# Substitutions in an 89-residue minibinder against a MarR-type domain

## The site and the starting design

The site poses a mixed chemical problem. Its centre is greasy and largely helical, with Ala30, Ala31, Phe34, Met37, Met41, Phe48, Ile51 and Phe55 offering surfaces that favour close nonpolar packing. Around them lie polar or charged groups: His26, Arg42, Ser47, Ser49, Asn52 and Arg73. A binder has to cover the first set without leaving the second poorly matched.

The target is an HTH marR-type domain-containing protein from Desulfovibrionaceae, and the sequence shown may be one domain of it. Proteins of the MarR family are typically DNA-binding transcription regulators. Everything below, structures and outcomes alike, is computed; nothing was measured in the laboratory.

Target sequence: MDAYIEHGNSAEGELPRLGRCMDRMHSLAAAQIFSHMAGSMRSGDISFSQINVLFWLYGHGPQRIADLAQATRLSHCAMSRLVSRLESDGLASKQENAANRRERLIGLTPGGLDFLRDLQRNTAAAYENVFTGVPPELRGELLAVLERLLPLLPRPEYLVGALNRR

Starting minibinder sequence: MSKPDEAVEKLVRVLAYYPNYGYAHKIMNRLREVVEESGMTIEEIIEAIKEYAKSNPEKKPFLEAIAVILQEMFPDYAEEFEELLKELE

Predicted complex (target, then binder):
Amino acid sequence: MDAYIEHGNSAEGELPRLGRCMDRMHSLAAAQIFSHMAGSMRSGDISFSQINVLFWLYGHGPQRIADLAQATRLSHCAMSRLVSRLESDGLASKQENAANRRERLIGLTPGGLDFLRDLQRNTAAAYENVFTGVPPELRGELLAVLERLLPLLPRPEYLVGALNRR
Amino acid sequence: MSKPDEAVEKLVRVLAYYPNYGYAHKIMNRLREVVEESGMTIEEIIEAIKEYAKSNPEKKPFLEAIAVILQEMFPDYAEEFEELLKELE
Repeated sequence: MDAYIEHGNSAEGELPRLGRCMDRMHSLAAAQIFSHMAGSMRSGDISFSQINVLFWLYGHGPQRIADLAQATRLSHCAMSRLVSRLESDGLASKQENAANRRERLIGLTPGGLDFLRDLQRNTAAAYENVFTGVPPELRGELLAVLERLLPLLPRPEYLVGALNRR
Repeated sequence: MSKPDEAVEKLVRVLAYYPNYGYAHKIMNRLREVVEESGMTIEEIIEAIKEYAKSNPEKKPFLEAIAVILQEMFPDYAEEFEELLKELE
């Protein structure tokens, strides 16, 4: 941990130092997110493949099982079983295409969308936990800078606006 | 740093750089690429994770997540990953 920061020399410019600081903070939040996820997956509540499919459906809308299988590099049989599990848990459902009744599509339910919102909320909560022990005045200074900085940066298309309420 | 340590570092970096569940697709693809590029067998990767965890206990949350995801991706090795997960506790 200290090696990341302490290996910089005093003549090093701001960008490399900023990069190492952000990498450390990023890693702390990620560790909490994936520790929680690993626990949930070991208990059998959800699999990483199921999370992958749910986010794919969110980003691409209703899909045929064959298309989901191709996108995730799973067999059609494995995808059928995964989808059946998602349906059983109320996270996804078969949806009829009124224009083509032979075409069965899999899409998110309101429960599936709520599940994804909860996962996104856990991501924000992990960053909150990183800052819990930081003095409030210092957190406030950082927040003020971030609120000025973030509008100057590109917005990730597939994450922030869709699941985080503005 | 040894070749096995480098492979595990890359696996950890995948999760560290994609800290959101919305990246699940990229995470799975990138983990598969790291495994393939390493030239290591799955048994060798499991052993490398064990040894890496001894020297890098602060990385255990990433290593547990990696093990669970790889267990799903390589189900023929499910029992071996389960033993790894017990050791990471």

In the starting model, binder helices 1, 2 and 4 and the loop joining helices 1 and 2 supply most of the contacts. Each variant is compared with the best design so far, which changes only when a variant is carried forward.

## p.Glu72Gln

Glu72 lies on binder helix 4. Its side chain packs against target Ser47 and Phe48, and hydrogen-bonds to the backbone of Phe48 and Ser49 and to the Ser49 side chain. The substitution removes the negative charge at nearly constant size.

The variant is expected to be a weaker binder, and Glu72 stays. Gln72 keeps the hydrogen bonds to the target backbone but loses the one to the Ser49 side chain, along with the packing on Phe48. The likely reason is that the charged group is the stronger hydrogen-bonding partner here.

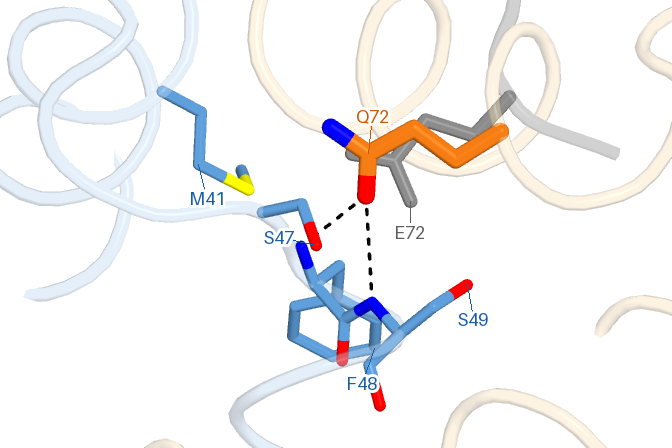
Close-up of p.Glu72Gln near target Met41, Ser47, Phe48 and Ser49, with the old side chain in gray, the new one in orange and the target's residues in blue. Throughout, dashed lines are the polar contacts of just the one model drawn; some don't hold up in repeat predictions, and the text doesn't count them.

## p.Tyr23Ile

Tyr23 sits in the binder loop before helix 2, where it packs against target Tyr158. Isoleucine replaces the aromatic ring with a smaller, branched aliphatic chain.

Predicted affinity decreases, so the substitution is not kept. Ile23 still packs on Tyr158, and binder Asn20 now reaches that residue too. The contact list therefore does not account for the loss; a less favourable match between an aliphatic chain and the target's aromatic ring is one possibility.

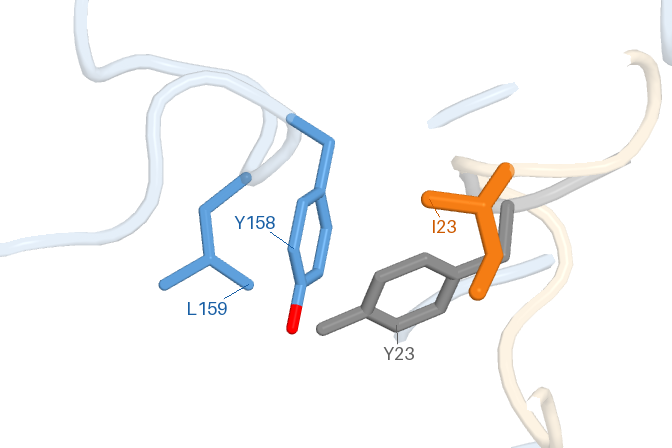
Close-up of p.Tyr23Ile with target Tyr158 and Leu159.

## p.Pro19Ala

Pro19 belongs to the loop between binder helices 1 and 2 and packs on target His26. Alanine is smaller and lacks the proline ring.

The variant comes out level with the best design so far, which remains unchanged. Ala19 packs on Ala30 and Phe34 instead of His26. Nearby, binder Tyr21 gains a hydrogen bond to target His36, and Phe62 gains packing on Phe34. One nonpolar contact set appears to substitute for another.

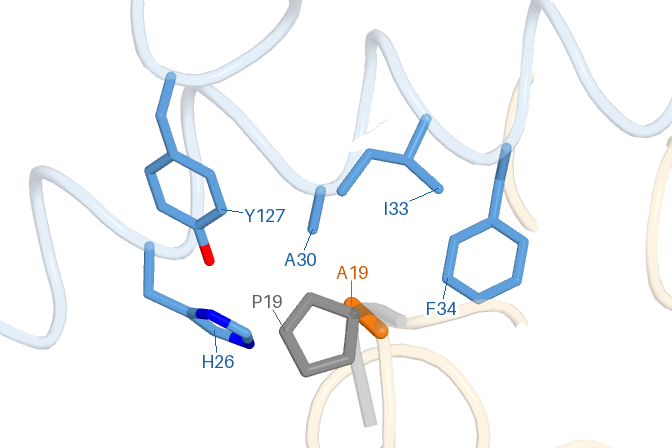
Close-up of p.Pro19Ala with target His26, Ala30, Ile33, Phe34 and Tyr127.

## p.Phe62Met

Phe62, on binder helix 4, packs its ring against target Ala30 and Ala31. Methionine is also nonpolar, but flexible and not aromatic.

The modelled interface deteriorates, and Phe62 is retained. Met62 holds Ala31 and reaches Phe34 but gives up Ala30. Elsewhere, binder Glu64 gains packing on Arg42 while Tyr21 loses Phe55. The rigid aromatic ring probably suits this nonpolar patch better than a flexible chain.

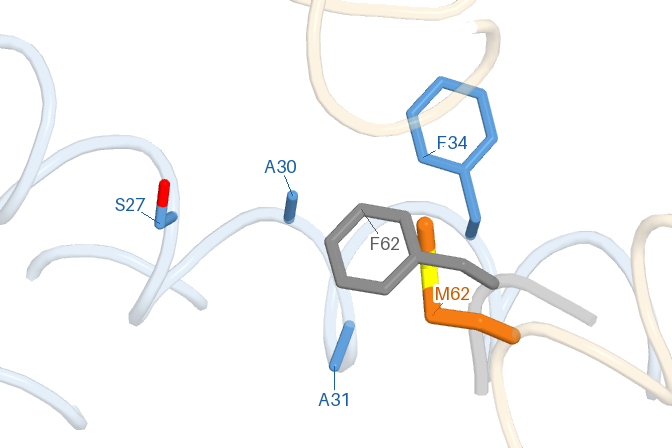
Close-up of p.Phe62Met with target Ser27, Ala30, Ala31 and Phe34.

## p.Tyr18Asn

Tyr18 is in the loop after binder helix 1, at the margin of the interface, making only slight contact with target His26 and Phe34. Asparagine is smaller and more polar.

The variant is expected to be a stronger binder and becomes the best design so far. Asn18 itself does little, grazing Phe34, but binder His25 now packs on Ala71 and Phe62 on Phe34. A bulky aromatic residue may simply be unnecessary at this edge, although the direct contacts do not prove it.

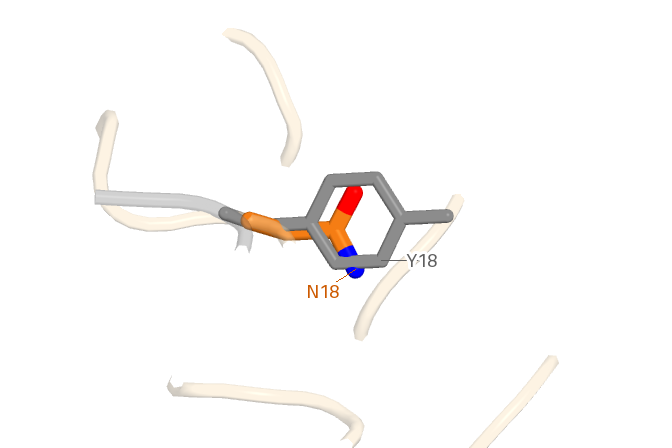
Close-up of p.Tyr18Asn, where no target residue is close enough to be drawn.

## p.Ile27Met

Ile27, on binder helix 2, packs against target Phe34 and Phe48. Methionine offers a longer, unbranched and more flexible nonpolar side chain.

This substitution is expected to hurt, so Ile27 stays. Met27 touches the same two phenylalanines, and binder Tyr21 even gains packing on Ile33. The contacts leave the result unexplained; the greater flexibility of methionine is a tentative reason.

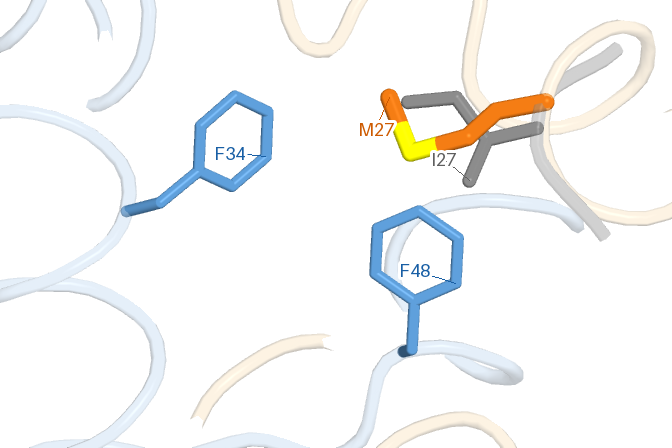
Close-up of p.Ile27Met with target Phe34 and Phe48.

## p.Val68Leu

Val68 is on binder helix 4, packing on target Met41 and Arg42. Leucine extends the aliphatic side chain by one carbon.

Predicted affinity increases, and Leu68 is carried forward alongside Asn18. The new side chain keeps both earlier contacts and adds Ala38, while binder His25 loses its packing on Ala71. The extra length plausibly lets leucine cover more of the nonpolar surface.

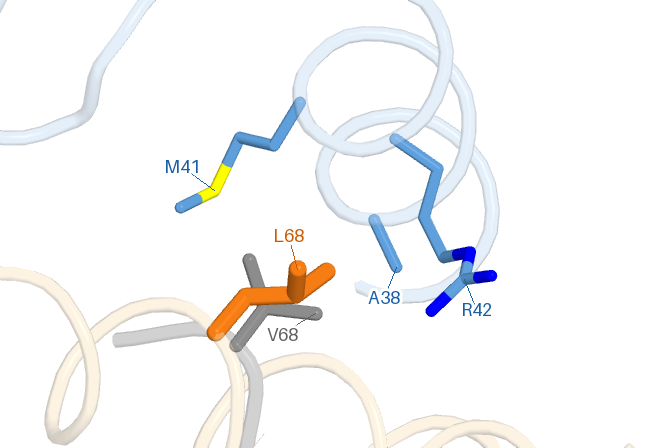
Close-up of p.Val68Leu with target Ala38, Met41 and Arg42.

## p.Glu89Trp

Glu89 is the binder's final residue, in a loop, and forms a salt bridge with target Arg42. Tryptophan exchanges its negative charge for a large aromatic surface.

The prediction shows no clear change, and Glu89 remains in the best design so far. Trp89 packs on Arg42 in place of the salt bridge. An aromatic ring can pack well against an arginine side chain, which may offset the lost charge pairing.

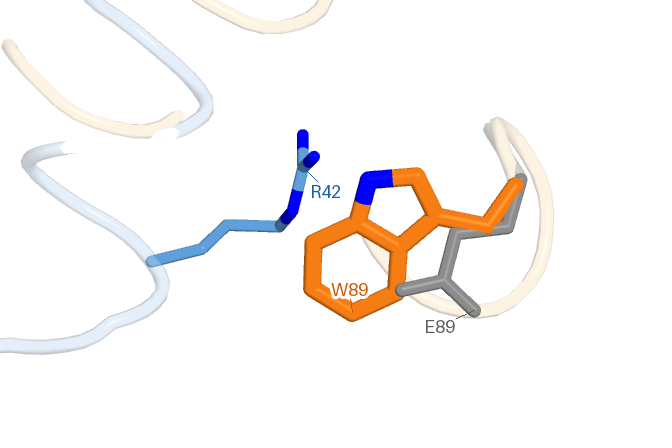
Close-up of p.Glu89Trp with target Arg42.

## p.Tyr17Phe

Tyr17 falls near the end of binder helix 1 and only grazes target His26. Phenylalanine keeps the ring but drops the hydroxyl.

The two designs are predicted to be about equal, and Tyr17 is kept. Phe17 makes a similarly slight contact, now with Asp23. With so little contact on either side of the exchange, a small effect is unsurprising.

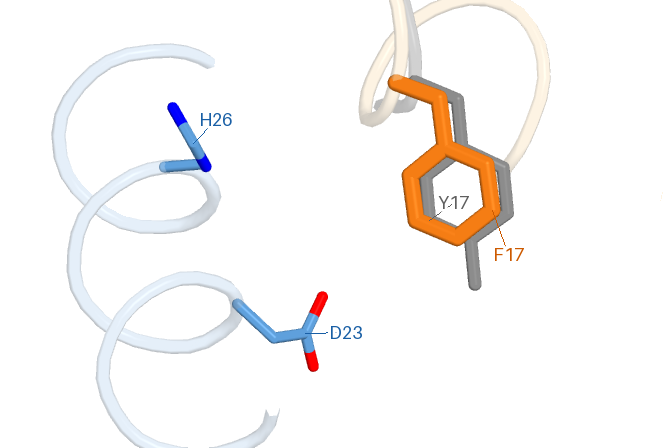
Close-up of p.Tyr17Phe with target Asp23 and His26.

## p.Tyr23Trp/p.His25Ser

Tyr23 packs on target Tyr158. His25, at the start of binder helix 2, hydrogen-bonds through its backbone to Asn52, while its side chain packs on Trp56 and hydrogen-bonds to the backbone of Ala71. One substitution enlarges an aromatic residue; the other replaces an aromatic residue with a small polar one.

The pair comes out behind in the prediction and is set aside. Trp23 still packs on Tyr158. Ser25 retains the backbone hydrogen bond to Asn52 but loses the contacts with Trp56 and Ala71. Those losses are a plausible cause, but the paired variant cannot separate the two substitutions.

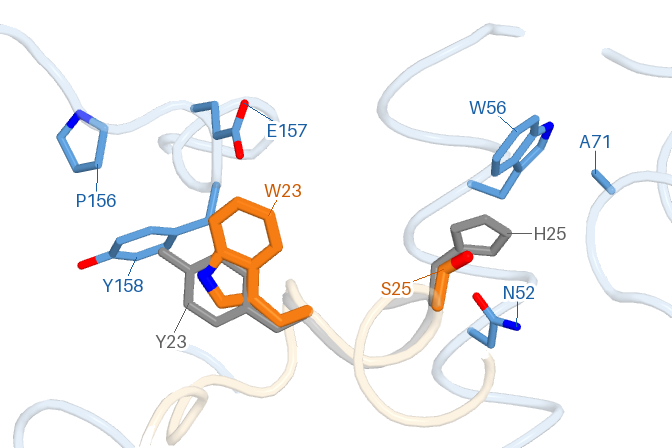
Close-up of p.Tyr23Trp/p.His25Ser with target Asn52, Trp56, Ala71, Pro156, Glu157 and Tyr158.

## p.Tyr17His/p.Asn18Thr

These neighbours sit where binder helix 1 gives way to the loop. Tyr17 grazes target His26, and Asn18 grazes Phe34. Histidine and threonine both put modest polar groups at this margin.

Predicted affinity is essentially unchanged, and neither substitution is adopted. His17 touches Asp23 and His26 lightly, while the backbone of Thr18 hydrogen-bonds to His26. In exchange, Ala16 loses its own backbone hydrogen bond to His26, and Pro19 loses its packing on His26 and Ala30. These gains and losses may roughly cancel.

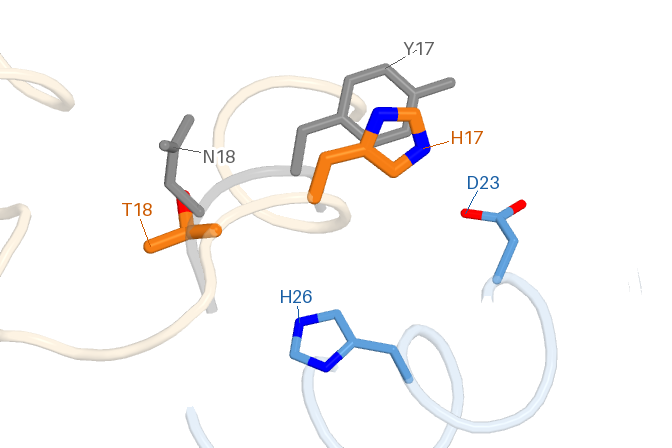
Close-up of p.Tyr17His/p.Asn18Thr with target Asp23 and His26.

## p.His25Trp

His25 again has its backbone hydrogen bond to target Asn52, its packing on Trp56 and its side-chain hydrogen bond to the backbone of Ala71. Tryptophan is aromatic too, but considerably larger.

The modelled interface deteriorates by a large margin, so His25 stays. Trp25 keeps only the backbone hydrogen bond to Asn52, and binder Tyr21 loses its hydrogen bond to His36. The probable reason is size: the larger ring system does not preserve the contacts histidine makes.

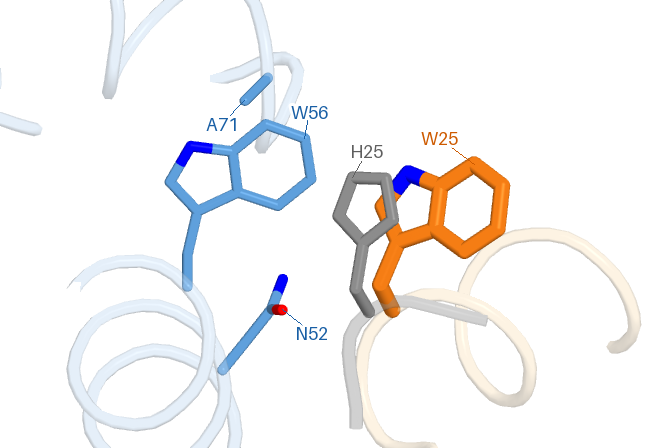
Close-up of p.His25Trp with target Asn52, Trp56 and Ala71.

## p.Phe62Gln

In the best design so far, Phe62 packs on target Ala30, Ala31 and Phe34. Glutamine places a polar amide against this nonpolar patch.

The variant is expected to be a weaker binder, and Phe62 is retained. Gln62 packs only on Phe34. Binder Asn20 gains Thr123, but Pro19 loses Ala30, Ile27 loses Phe34 and Pro61 loses Ser35. A polar side chain is likely a poor match for the alanines and phenylalanine here.

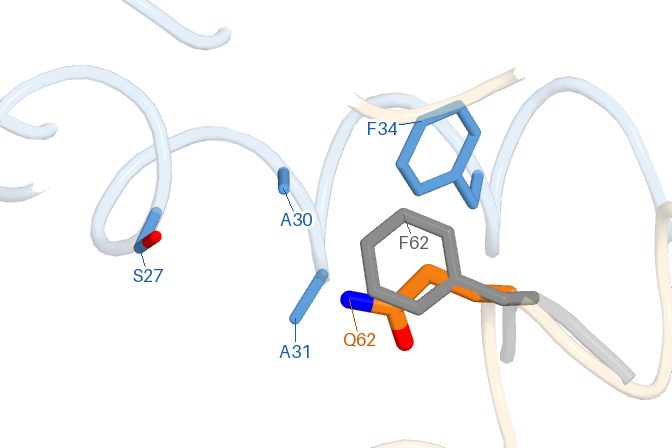
Close-up of p.Phe62Gln with target Ser27, Ala30, Ala31 and Phe34.

## p.Ala65Phe

Ala65 faces the target from binder helix 4 and packs on Phe34. Phenylalanine adds a large nonpolar ring at this tightly placed position.

Predicted affinity decreases, and alanine remains. Phe65 does gain contacts, packing on Phe34, Met37, Met41 and Phe48. However, binder Tyr21 loses its contacts with His36 and Ile51, and Ile27 loses Phe34. The added bulk probably disturbs neighbouring packing more than its own contacts repay.

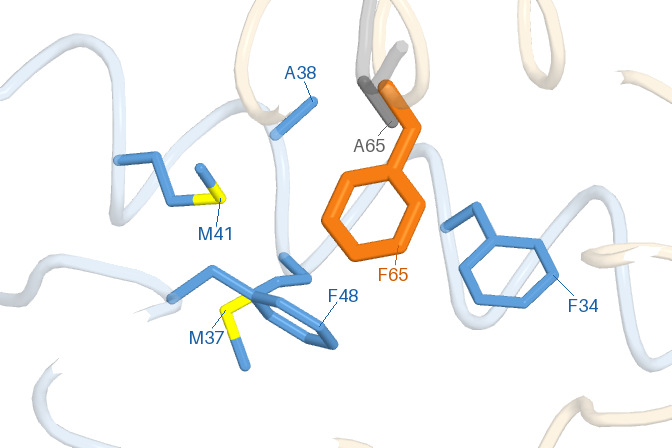
Close-up of p.Ala65Phe with target Phe34, Met37, Ala38, Met41 and Phe48.

## p.Pro19Leu

Pro19 now packs on target His26 and Ala30. Leucine brings a larger, more flexible nonpolar side chain into the loop.

The variant comes out behind in the prediction, leaving Pro19 in place. Leu19 keeps both contacts and adds Ile33, yet Tyr21 loses its hydrogen bond to His36 and Ile27 its packing on Phe34. Extra bulk in the loop may be the difficulty, since the smaller alanine was tolerated.

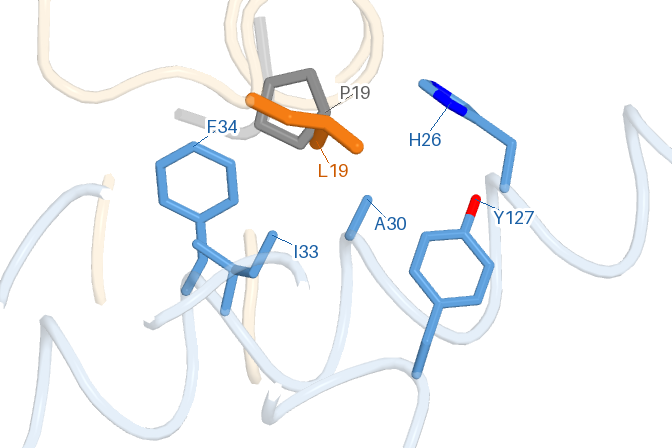
Close-up of p.Pro19Leu with target His26, Ala30, Ile33, Phe34 and Tyr127.

## p.Pro19Ala/p.Tyr21Pro

Both residues are in the loop between binder helices 1 and 2. Pro19 packs on target His26 and Ala30; Tyr21 hydrogen-bonds to His36 and packs on Met37, Ile51, Phe55 and Leu119. The pair removes one proline and introduces another two positions later.

The modelled interface improves, and both substitutions join Asn18 and Leu68 in the best design so far. Ala19 packs on Ala30 and Phe34. Pro21 keeps Met37, Phe55 and Leu119 but gives up Ile51 and the hydrogen bond to His36. A compact, rigid nonpolar residue may suit position 21, but Tyr21Pro was not tested alone. Pro19Ala alone made little difference in an earlier background, which hints at a role for Pro21 without isolating it.

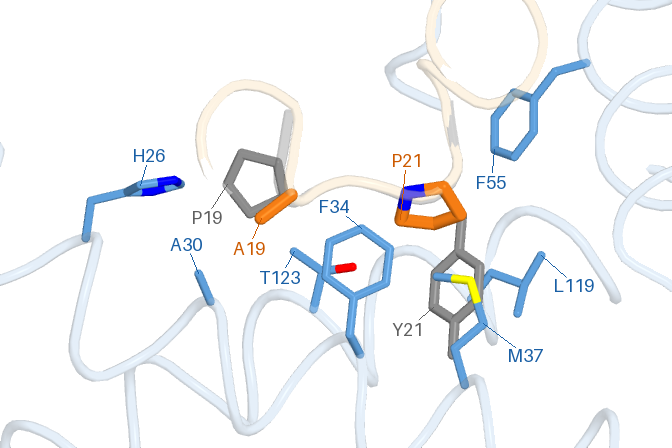
Close-up of p.Pro19Ala/p.Tyr21Pro with target His26, Ala30, Phe34, Met37, Phe55, Leu119 and Thr123.

## p.Asn29Asp

Asn29, on binder helix 2, makes slight contact with target Arg73. Aspartate is similar in size but negatively charged, opposite to arginine.

The variant is predicted to perform about the same, and Asn29 stays. Asp29 touches Arg73 just as lightly. The charges are complementary, but the contact may be too slight for that to matter.

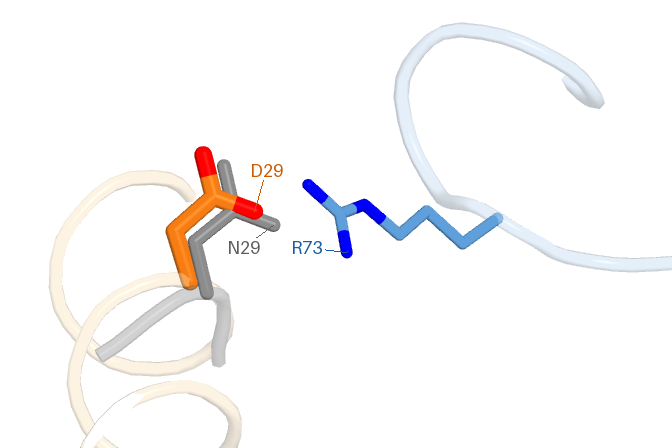
Close-up of p.Asn29Asp with target Arg73.

## p.Glu37Lys

Glu37 is also on binder helix 2, but has no steady contact with the target. Lysine reverses its charge.

Predicted affinity barely moves, and Glu37 is kept. Lys37 has no steady target contact either, consistent with a position that contributes little directly to the interface.

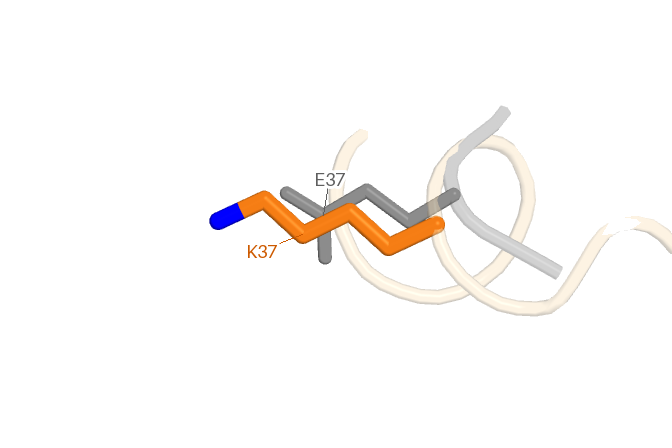
Close-up of p.Glu37Lys, where no target residue is close enough to be drawn.

## The overall best design

The overall best design carries p.Tyr18Asn, p.Pro19Ala, p.Tyr21Pro and p.Val68Leu. It is predicted to be a far stronger binder than the starting design, and its modelled interface is confident. Whether it binds in reality is unknown.

Final minibinder sequence: MSKPDEAVEKLVRVLAYNANPGYAHKIMNRLREVVEESGMTIEEIIEAIKEYAKSNPEKKPFLEAIALILQEMFPDYAEEFEELLKELE

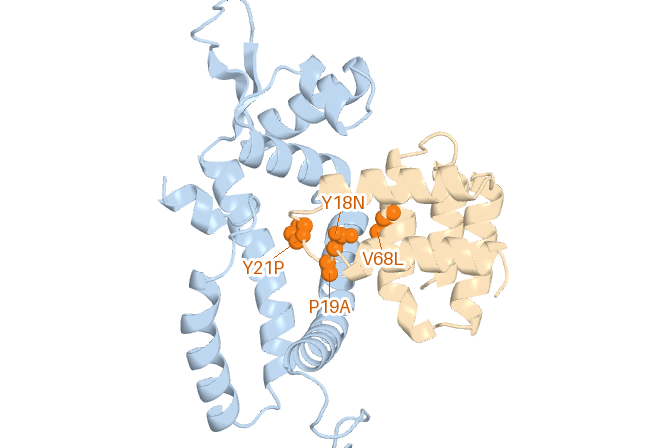
The whole final complex, with the target in pale blue, the binder in pale orange and the side chains that differ from the start as orange spheres.

## What this target wants from a binder

The predictions favor a nonpolar core on binder helices 2 and 4. Position 62 calls for phenylalanine, since both flexible methionine and polar glutamine fare worse against Ala30, Ala31 and Phe34. Position 27 favors isoleucine over methionine, and position 68 favors leucine over valine. Position 65 should stay small: phenylalanine gains contacts there yet still loses ground.

Around that core, polarity and size need closer matching. Glutamate at position 72 suits Ser49 and the neighbouring backbone better than glutamine. Histidine at 25 is preferred to the much larger tryptophan; serine also appears in a weaker variant, but alongside a change at 23. Tyrosine at 23 is favored over isoleucine, while tryptophan there remains unresolved.

In the loop, position 19 accepts proline or alanine but not leucine, and proline at 21 looks promising only as part of a pair. Asparagine is favored over tyrosine at 18. The single substitutions tried at 29, 37 and 89 change little, as do those at 17, so these positions offer less leverage. Above all, the predictions advise against judging a substitution by its number of contacts: bulk that disturbs neighbouring residues can cost more than it adds.